The binder covers a patch of a bacterial thioesterase made of a stretch of helix and the loops around it, where acidic side chains lie among small nonpolar residues and accessible backbone groups.

Target sequence: MNLYFRLLWLSLMARFRPRLGALDESVLRMRVWPFDLDLNRHMNNGRFLTLMDLGRIDLMLRSGLGRVVVRERWMPVIASSMVRWRRSLLPFQRFELRSRMLCWDDKWFYVEQRFVRDGRTVAIGLVKGVIRCRGGHVPPAEVFAQVLGQAPEAPPVPAAIEDWRAFEGHLSGLD

The binder is a 113-residue nanobody with the starting sequence: QVQLQESGGGLVQPGGSLRLSCAASGTSSSSRYFGWYRQAPGKERELVASISSSGFTRYAESVEGRFTISRDNVKNTLYLQMNSLKPEDTAMYYCRDFNRGSWGQGTQVTVSS

The predicted pose of the binder on its target:
């Protein structure tokens, strides 16, 4: 199925779905179709990343951030992502993509995205992003103040995110 | 009770300097994110500069290189150093507590020859 049809559907239906707060979870229910498969007849690993875009777009549309991004000419940018696969998704299986803002700091947003089937996580992804503007970055507190009227207290940064930051520091040293 | 008190406004000639202060008290003394906004006559309130508790700063394009935001966490005071002032910088300047969503009463800055 063409990603553009899925995107169009999300955009049209977002106005009829409940608004999401800063820490609320987006849940998208999907099915594995034949065009999602690789040569091994499982969902292609790259397709997981493509579907993750839909979850983040749903968060953005239903939080009110999408309108602000267009108005302010802000640019959401992904700096890093990672995915851990535990199980394959097979043809015609149903699954959920669950997306939520995990935490943030003075510059970065961290989004957790889980592929869930029958109550079990089949893949988990982490996405590190930033809002860019002309001449720099917009800190998360300012983004939330613009979208929500005030900046909520950031959740504590999980140890996994601290470890990920340290790992990425080493990658930057590889030039 | 949230309390933000701005001071340091006044009349200055083009090219001059002013330093605005914002004293945060009550619940705002523990807030992490503050900013300066301004509102010129007939215009909407706009962000001038923002600062986090860790010292990360952001500036509007119109003031970058001329204005400097800073904070003193011991005194719970936010500062805006305004250099090379222009007539278009004339506005009411407001301190904002991003965590509480609250504003100060404002201080007038007027730049005229």
């Amino acid at each position: 199925m063409n990603l553009y049809f899925r995107l169009l559907w999300l955009s049209l239906m977002a106005r009829f779905r409940p608004r999401l707060g800063a820490l609320d979870e987006s849940v998208l229910r999907m099915r594995v179709w034949p065009f999602d498969l690789d040569l091994n007849r499982h969902m292609n690993n790259g397709r997981f990343l493509t579907l993750m875009d839909l979850g983040r777009i749903d968060l953005m549309l239903r939080s009110g951030l999408g309108r602000v991004v267009v108005r302010e000419r802000w640019m959401p940018v992904i700096a890093s992502s990672m995915v851990r696969w535990r199980r394959s998704l097979l043809p015609f299986q149903r699954f959920e993509l669950r997306s939520r803002m995990l935490c943030w700091d003075d510059k970065w947003f961290y989004v957790e995205q889980r592929f869930v089937r029958d109550g079990r996580t089949v893949a988990i992804g982490l996405v590190k992003g930033v809002i860019r503007c002309r001449g720099g970055h917009v800190p998360p507190a300012e983004v939330f103040a613009q979208v929500l009227g005030q900046a909520p207290e950031a959740p504590p940064v999980p140890a996994a995110i601290e470890d990920w930051r340290a790992f990425e520091g080493h990658l930057s040293g590889l030039d | 009770q949230v309390q933000l008190q701005e001071s340091g406004g006044g009349l200055v000639q083009p090219g001059g300097s002013l330093r605005l202060s914002c004293a945060a008290s009550g619940t705002s003394s523990s807030s992490r994110y503050f900013g300066w906004y301004r509102q010129a006559p007939g215009k909407e309130r706009e962000l001038v500069a923002s600062i986090s508790s860790s010292g990360f700063t952001r500036y509007a394009e119109s003031v970058e290189g001329r204005f400097t935001i800073s904070r003193d966490n011991v005194k719970n005071t936010l500062y805006l150093q305004m250099n090379s002032l222009k007539p278009e910088d004339t506005a009411m300047y407001y301190c904002r507590d991003f965590n509480r969503g609250s504003w100060g009463q404002g201080t007038q800055v007027t730049v005229s020859s």

Residues are numbered sequentially along each chain, not by an antibody scheme. All structures and effects described here are computed predictions, not measurements.

In the starting model, binder residues Tyr33 (CDR1), Ser52 and Ser54 (CDR2) hydrogen-bond to target Asp106. Binder Arg58 (CDR2) and Glu61 (framework) form salt bridges with target Glu142 and Arg134, respectively, while CDR3 bonds to the target backbone at Gly149 and Ala151. Each round modifies the working design, the best so far, and its replacements are discarded unless stated otherwise.

Round 1 makes R100S in CDR3, where the arginine only grazes target Gln150. The predicted affinity conferred by R100S about equals that of the working design. Serine keeps the same marginal contact, so the long, charged side chain seems to contribute little.

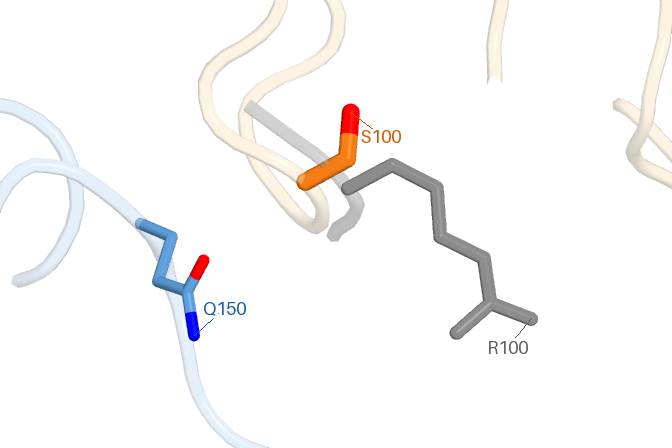
R100S beside target Gln150, with the old side chain in gray, the new one in orange and the target in blue. The close-ups each come from a single predicted structure, whose polar contacts are dashed; the text counts only contacts that most of the models share.

Round 2 makes R32I/S50D/R100N. Binder Arg32 (CDR1) has no stable partner, Ser50 (CDR2) brushes target Glu142, and Arg100 brushes target Gln150. The model suggests that these replacements leave affinity much lower than before. The variant cannot be placed reliably on the target. Repulsion between the new aspartate and Glu142 is plausible, though not tested separately.

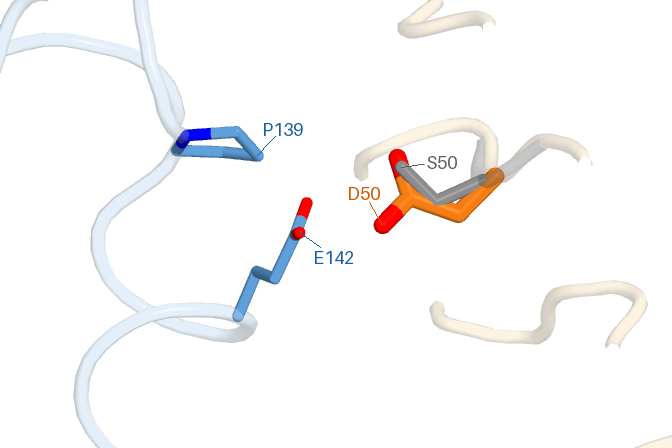
S50D overlaid on the earlier pose, with target Pro139 and Glu142.

Round 3, S50Y/F56H/N99Y, alters three lightly engaged binder residues: Ser50 near target Glu142, Phe56 (CDR2) near target Asp106, His137 and Pro139, and Asn99 (CDR3) near target Gln150 and Ala151. Carrying these replacements, the nanobody is predicted to bind far more weakly than the working design. Its contacts are unresolved. Two added tyrosines may crowd the interface, but any of the three changes could be responsible.

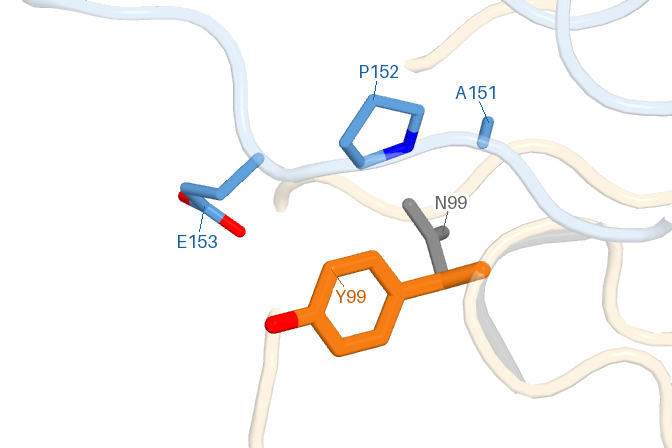
N99Y overlaid on the earlier pose, with target Ala151, Pro152 and Glu153.

Round 4 makes F98W in CDR3. Phe98 rests against target Glu142 and Ala145, and its backbone bonds to that of target Ala151. Computed affinity shows a large decline from the working design. No dependable arrangement emerges, perhaps because the larger indole does not fit against the helix.

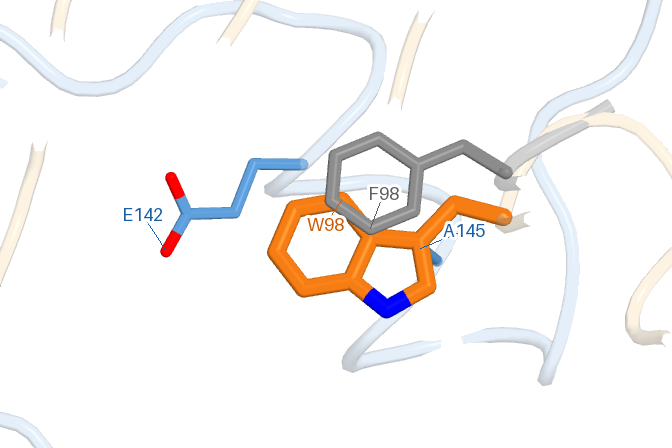
F98W with target Glu142 and Ala145.

Round 5 makes Y33F/S50R/F56I. Binder Tyr33 bonds to target Asp106 and lies against it and Ala141, whereas Ser50 and Phe56 make only glancing contacts. For this variant, predicted affinity declines steeply. The binding geometry is uncertain. Phenylalanine lacks the hydroxyl that suits a carboxylate, which offers one explanation, and the bulk of the new arginine offers another.

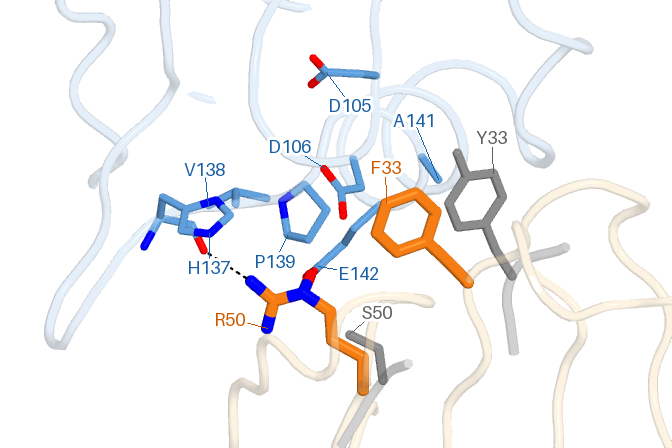
Y33F/S50R with target residues including Asp106, Pro139, Ala141 and Glu142.

Round 6 makes S50T/S54T/G101S. Binder Ser50 lies near target Glu142, Ser54 bonds to target Asp106, and Gly101 (CDR3) skims target Gly149 and Gln150. Modeling suggests that the binder loses affinity with these replacements. Its position is poorly defined. Each change adds a little volume, so at least one site may have little room to spare.

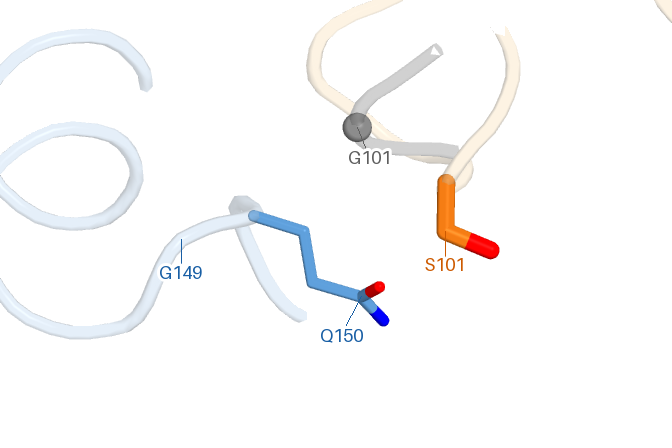
G101S with target Gly149 and Gln150.

Round 7 makes R96Y in CDR3, replacing an arginine that hydrogen-bonds to the backbone of target Gly149. The expected affinity conferred by R96Y trails that of the working design. No new contacts can be assigned, but a rigid tyrosine probably cannot reproduce the bond made by the flexible arginine.

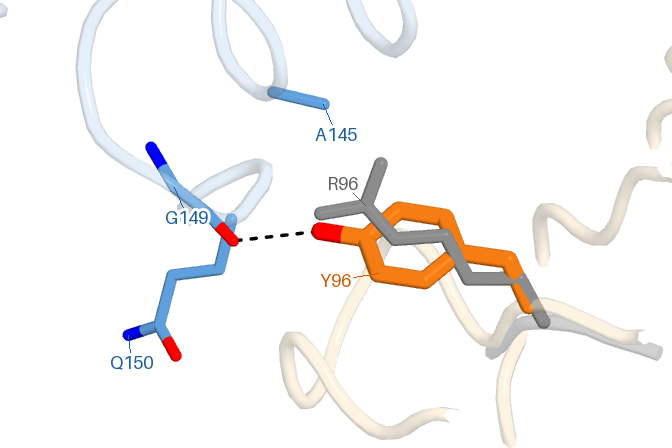
R96Y with target Ala145, Gly149 and Gln150.

Round 8 makes R58S/F98L/N99Q. Binder Arg58 pairs with target Glu142 and also contacts Cys133 and Val138. Binder Phe98 sits on the target helix, and Asn99 grazes target Gln150 and Ala151. The model suggests that the combination leaves affinity far lower than before, with no trustworthy placement. Serine cannot supply the salt bridge or the reach of arginine, a possible cause that this round does not isolate.

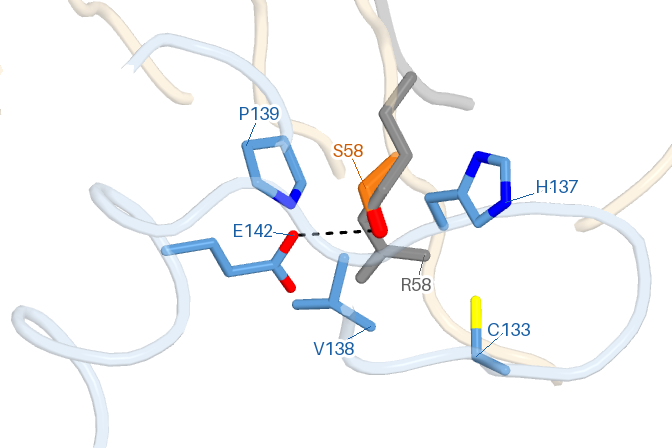
R58S with target residues including Cys133, Val138 and Glu142.

Round 9 makes S52E, replacing a serine that hydrogen-bonds to target Asp106. Carrying S52E, the nanobody is expected to be a much weaker binder than the working design. Although the complex is unresolved, the likely reason is simple: a small donor becomes a longer acid facing another acid.

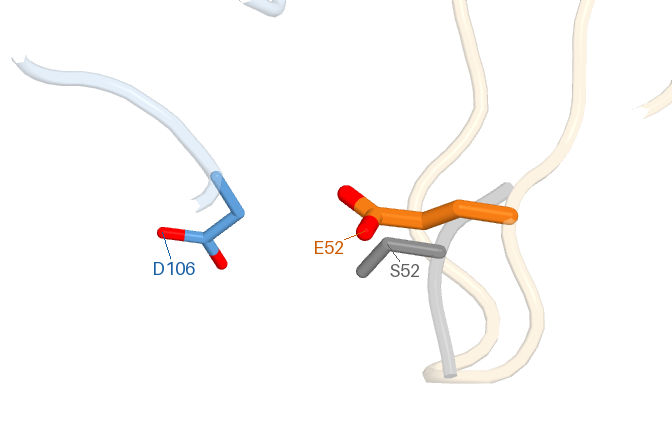
S52E with target Asp106.

Round 10 makes F98K, removing the ring that lies against target Glu142 and Ala145. The affinity prediction is a sharp decline from the working design. The model supports no definite orientation, and so no salt bridge to Glu142. A charged side chain seems a poor substitute for nonpolar contact beside Ala145.

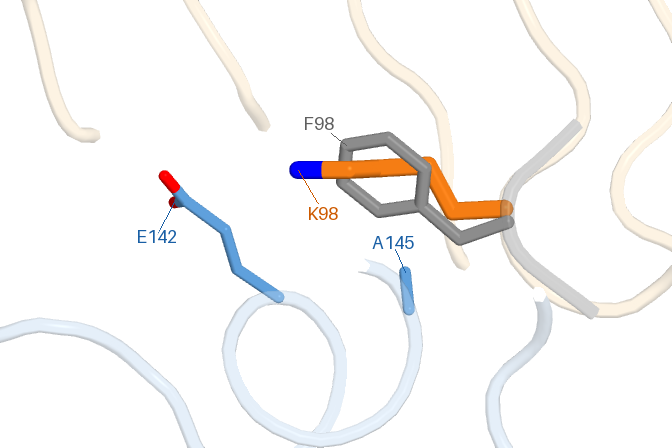
F98K overlaid on the earlier pose, with target Glu142 and Ala145.

Round 11 makes S52I/R96M/G101L. Binder Ser52 and Arg96 bond to target Asp106 and Gly149, respectively, and binder Gly101 lies near target Gly149 and Gln150. For this variant, computed affinity falls greatly, and the docking is unreliable. The nonpolar side chains cannot replace either hydrogen bond, which may weaken two parts of the interface at once.

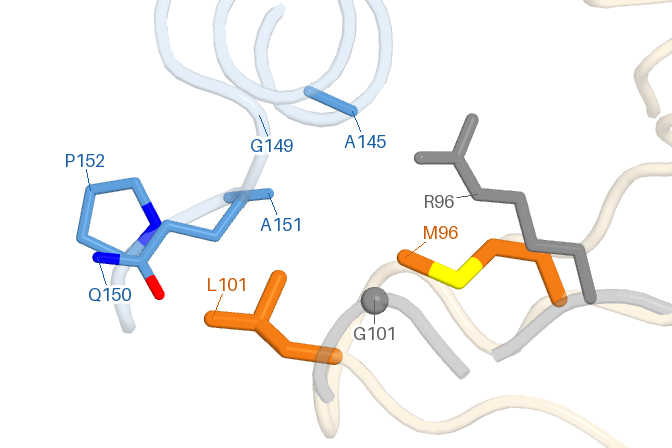
R96M/G101L with target residues including Ala145, Gly149 and Gln150.

Round 12 makes N99L, where the asparagine lightly touches target Gln150 and Ala151. Modeling suggests that, upon N99L, the binder loses much of its affinity. No clear binding mode remains, and the slight original contacts do not explain so large an effect. The polar amide may help to shape CDR3 or to align it with the target backbone.

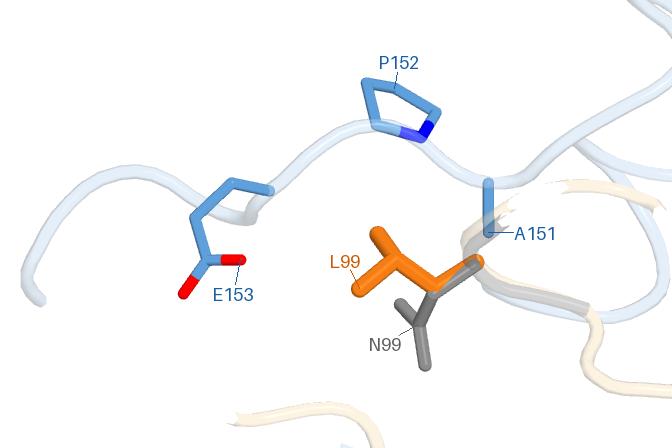
N99L overlaid on the earlier pose, with target Ala151, Pro152 and Glu153.

Round 13 makes F98L alone, again replacing the ring on target Glu142 and Ala145. The predicted affinity conferred by F98L exceeds that of the working design, and the replacement is carried forward. Leu98 keeps the Ala145 contact and the backbone bond to target Ala151 but no longer rests on Glu142. Binder Asn99 gains a hydrogen bond to the Ala151 backbone, while binder Arg58 loses contact with target Val138. A compact nonpolar side chain may let CDR3 settle more favorably, consistent with the losses for tryptophan and lysine. The decline in round 8 therefore probably involves R58S, N99Q or both.

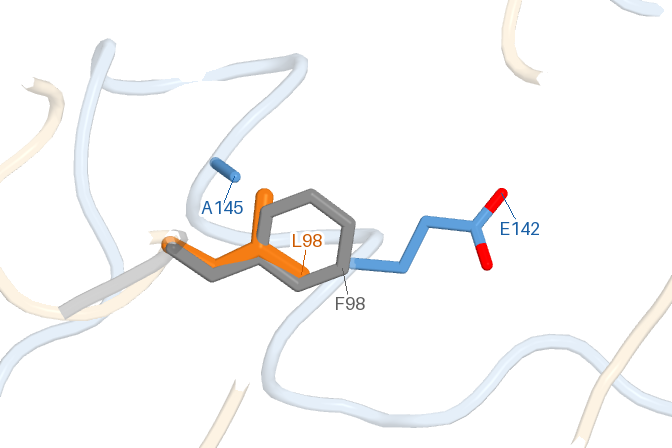
F98L with target Glu142 and Ala145.

Round 14 makes Y33H/S50M/R58Y. Binder Tyr33 engages target Asp106 and Ala141, and Ser50 brushes target Glu142. Binder Arg58 now lies against target Pro139 while still pairing with Glu142. The model suggests that these replacements leave affinity much lower than before, and the new contacts cannot be read. Histidine may be too short to reach Asp106, but the salt bridge is removed at the same time.

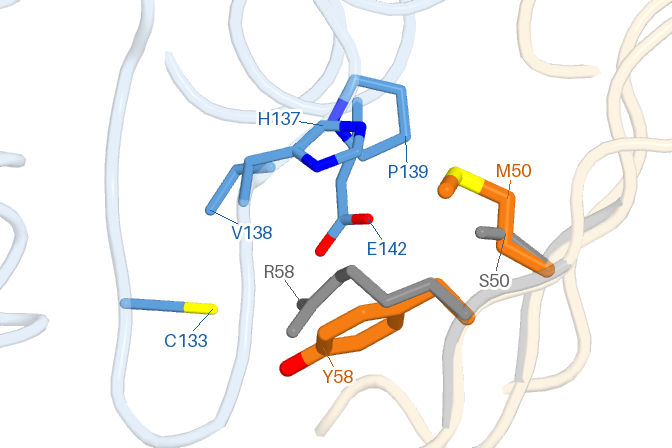
S50M/R58Y overlaid on the earlier pose, with target residues including Pro139 and Glu142.

Round 15 makes R32K/R58Y/R100S. Of these binder arginines, only Arg58 is firmly engaged, with target Pro139 and Glu142. Carrying the three replacements, the nanobody is predicted to bind far more weakly than the working design, with no settled position. Because R32K is conservative and R100S was neutral earlier, uncompensated loss of the salt bridge is a reasonable suspect.

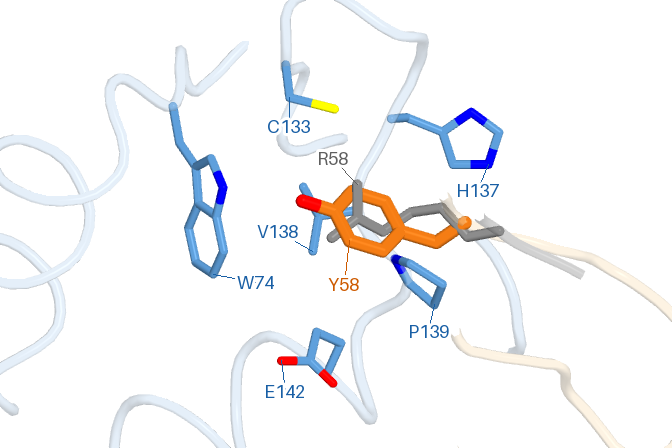
R58Y with target residues including Cys133, Pro139 and Glu142.

Round 16 makes S30G/S50M/R58Y. Binder Ser30 (CDR1) has no persistent contact, Ser50 grazes target Glu142, and Arg58 meets target Pro139 and Glu142. Computed affinity shows a large improvement, and this variant becomes the working design. Met50 lies against target Pro139 and Ala141, and Tyr58 also rests on Pro139. Binder Tyr37, in the framework, now touches and hydrogen-bonds to Glu142. There are apparent costs: binder Glu61 loses its salt bridge to target Arg134, binder Phe56 and Leu98 lose contact with target His137 and Ala145, respectively, and binder Glu44 approaches the like-charged target Glu72.

The gain plausibly comes from covering the nonpolar proline and alanine while Glu142 finds another partner, although no single replacement can be credited. Round 14 also contains S50M/R58Y, so the contrast points to a need for Tyr33, a benefit from Gly30, or both. Round 15 suggests that Tyr58 depends on the changes that accompany it.

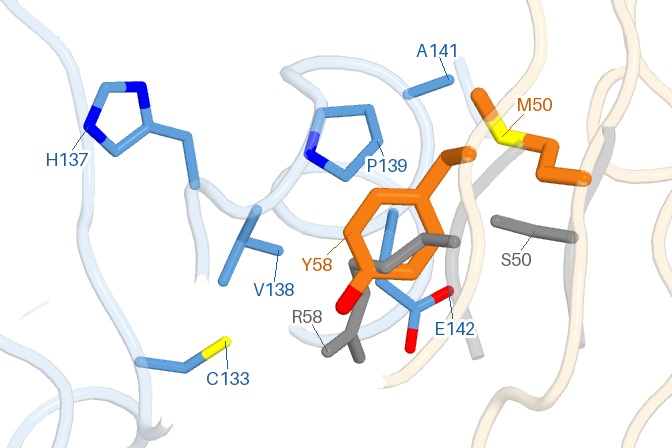
S50M/R58Y with target residues including Pro139, Ala141 and Glu142.

Round 17 makes F56E/N99I/G101I. Binder Phe56 now lies against target Asp106, Lys107 and Pro139. Binder Asn99 bonds through its backbone to target Gln150 and also bonds to the backbone of target Ala151, while Gly101 skims the same target loop. For this variant, predicted affinity declines severely, and the interface is undefined. An acid near Asp106, loss of the amide as in round 12, and bulk in place of glycine could each contribute.

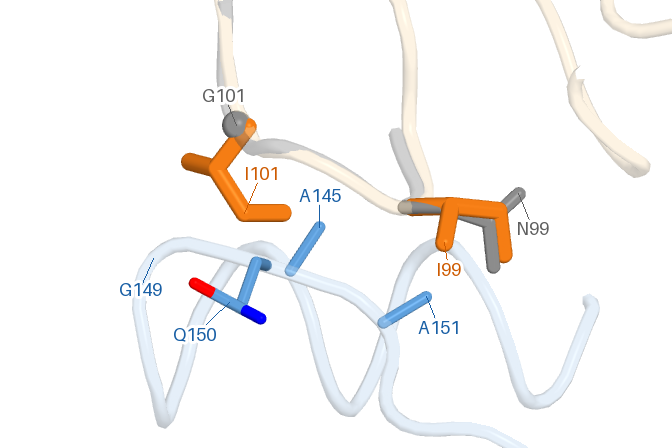
N99I/G101I overlaid on the earlier pose, with target Ala145, Gly149, Gln150 and Ala151.

Round 18 applies R100S to the current working design, in which the arginine still only brushes target Gln150. Modeling suggests that the binder retains about the same affinity, and the replacement is not kept. Serine makes the same faint contact, again suggesting a peripheral position.

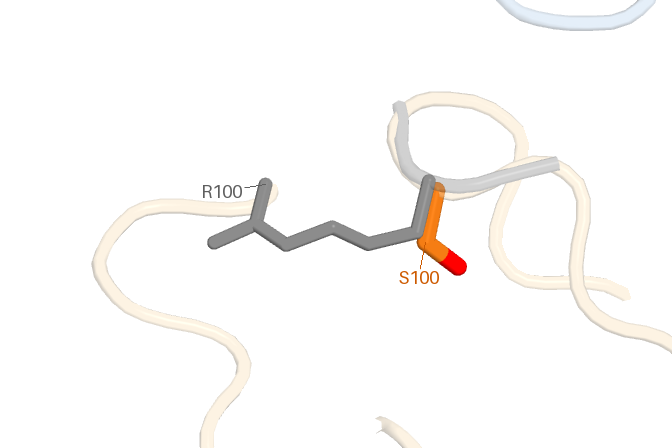
Close-up of R100S on the binder.

The best design overall is that of round 16, which carries S30G/S50M/R58Y/F98L and is predicted to bind far better than the starting nanobody. Its interface is modeled with moderate confidence.

Final sequence: QVQLQESGGGLVQPGGSLRLSCAASGTSSGSRYFGWYRQAPGKERELVAMISSSGFTYYAESVEGRFTISRDNVKNTLYLQMNSLKPEDTAMYYCRDLNRGSWGQGTQVTVSS

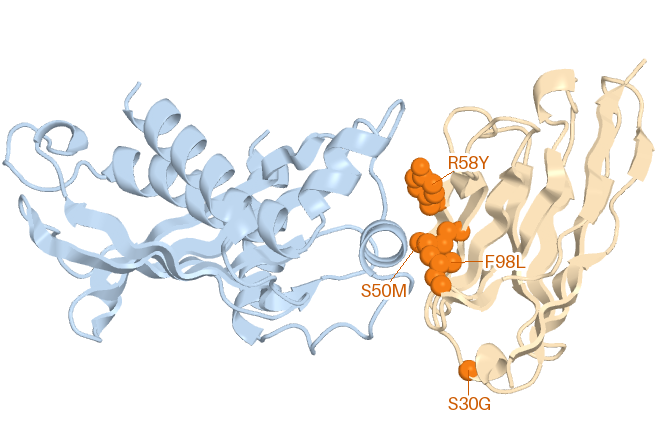
The final complex, with the target in pale blue, the binder in pale orange and the side chains that differ from the start as orange spheres.

The predictions favor a binder that meets three parts of this surface. At target Asp106 they favor hydrogen-bond donors and positive charge: in the final model, binder Tyr33 and Ser54 bond to it, Arg32 forms a salt bridge, and Phe56 lies alongside. Binder position 52 is best left as serine. Over target Pro139 and Ala141 they favor nonpolar and aromatic cover from binder Met50 and Tyr58, introduced together with Gly30, while binder Tyr37 bonds to target Glu142 and framework Leu47 rests against it. Along target Gly149 to Ala151 they favor backbone-directed hydrogen bonds from binder Arg96, Leu98 and Asn99, with the compact leucine side chain touching target Ala141. Binder position 100 accepts arginine or serine.

The predictions argue against an acid at binder position 52, tyrosine at 96, tryptophan or lysine at 98, and leucine at 99. Less firmly, because the evidence comes from combined replacements, they also argue against replacing Tyr33 or Phe56, placing an acid at position 50, or enlarging Gly101.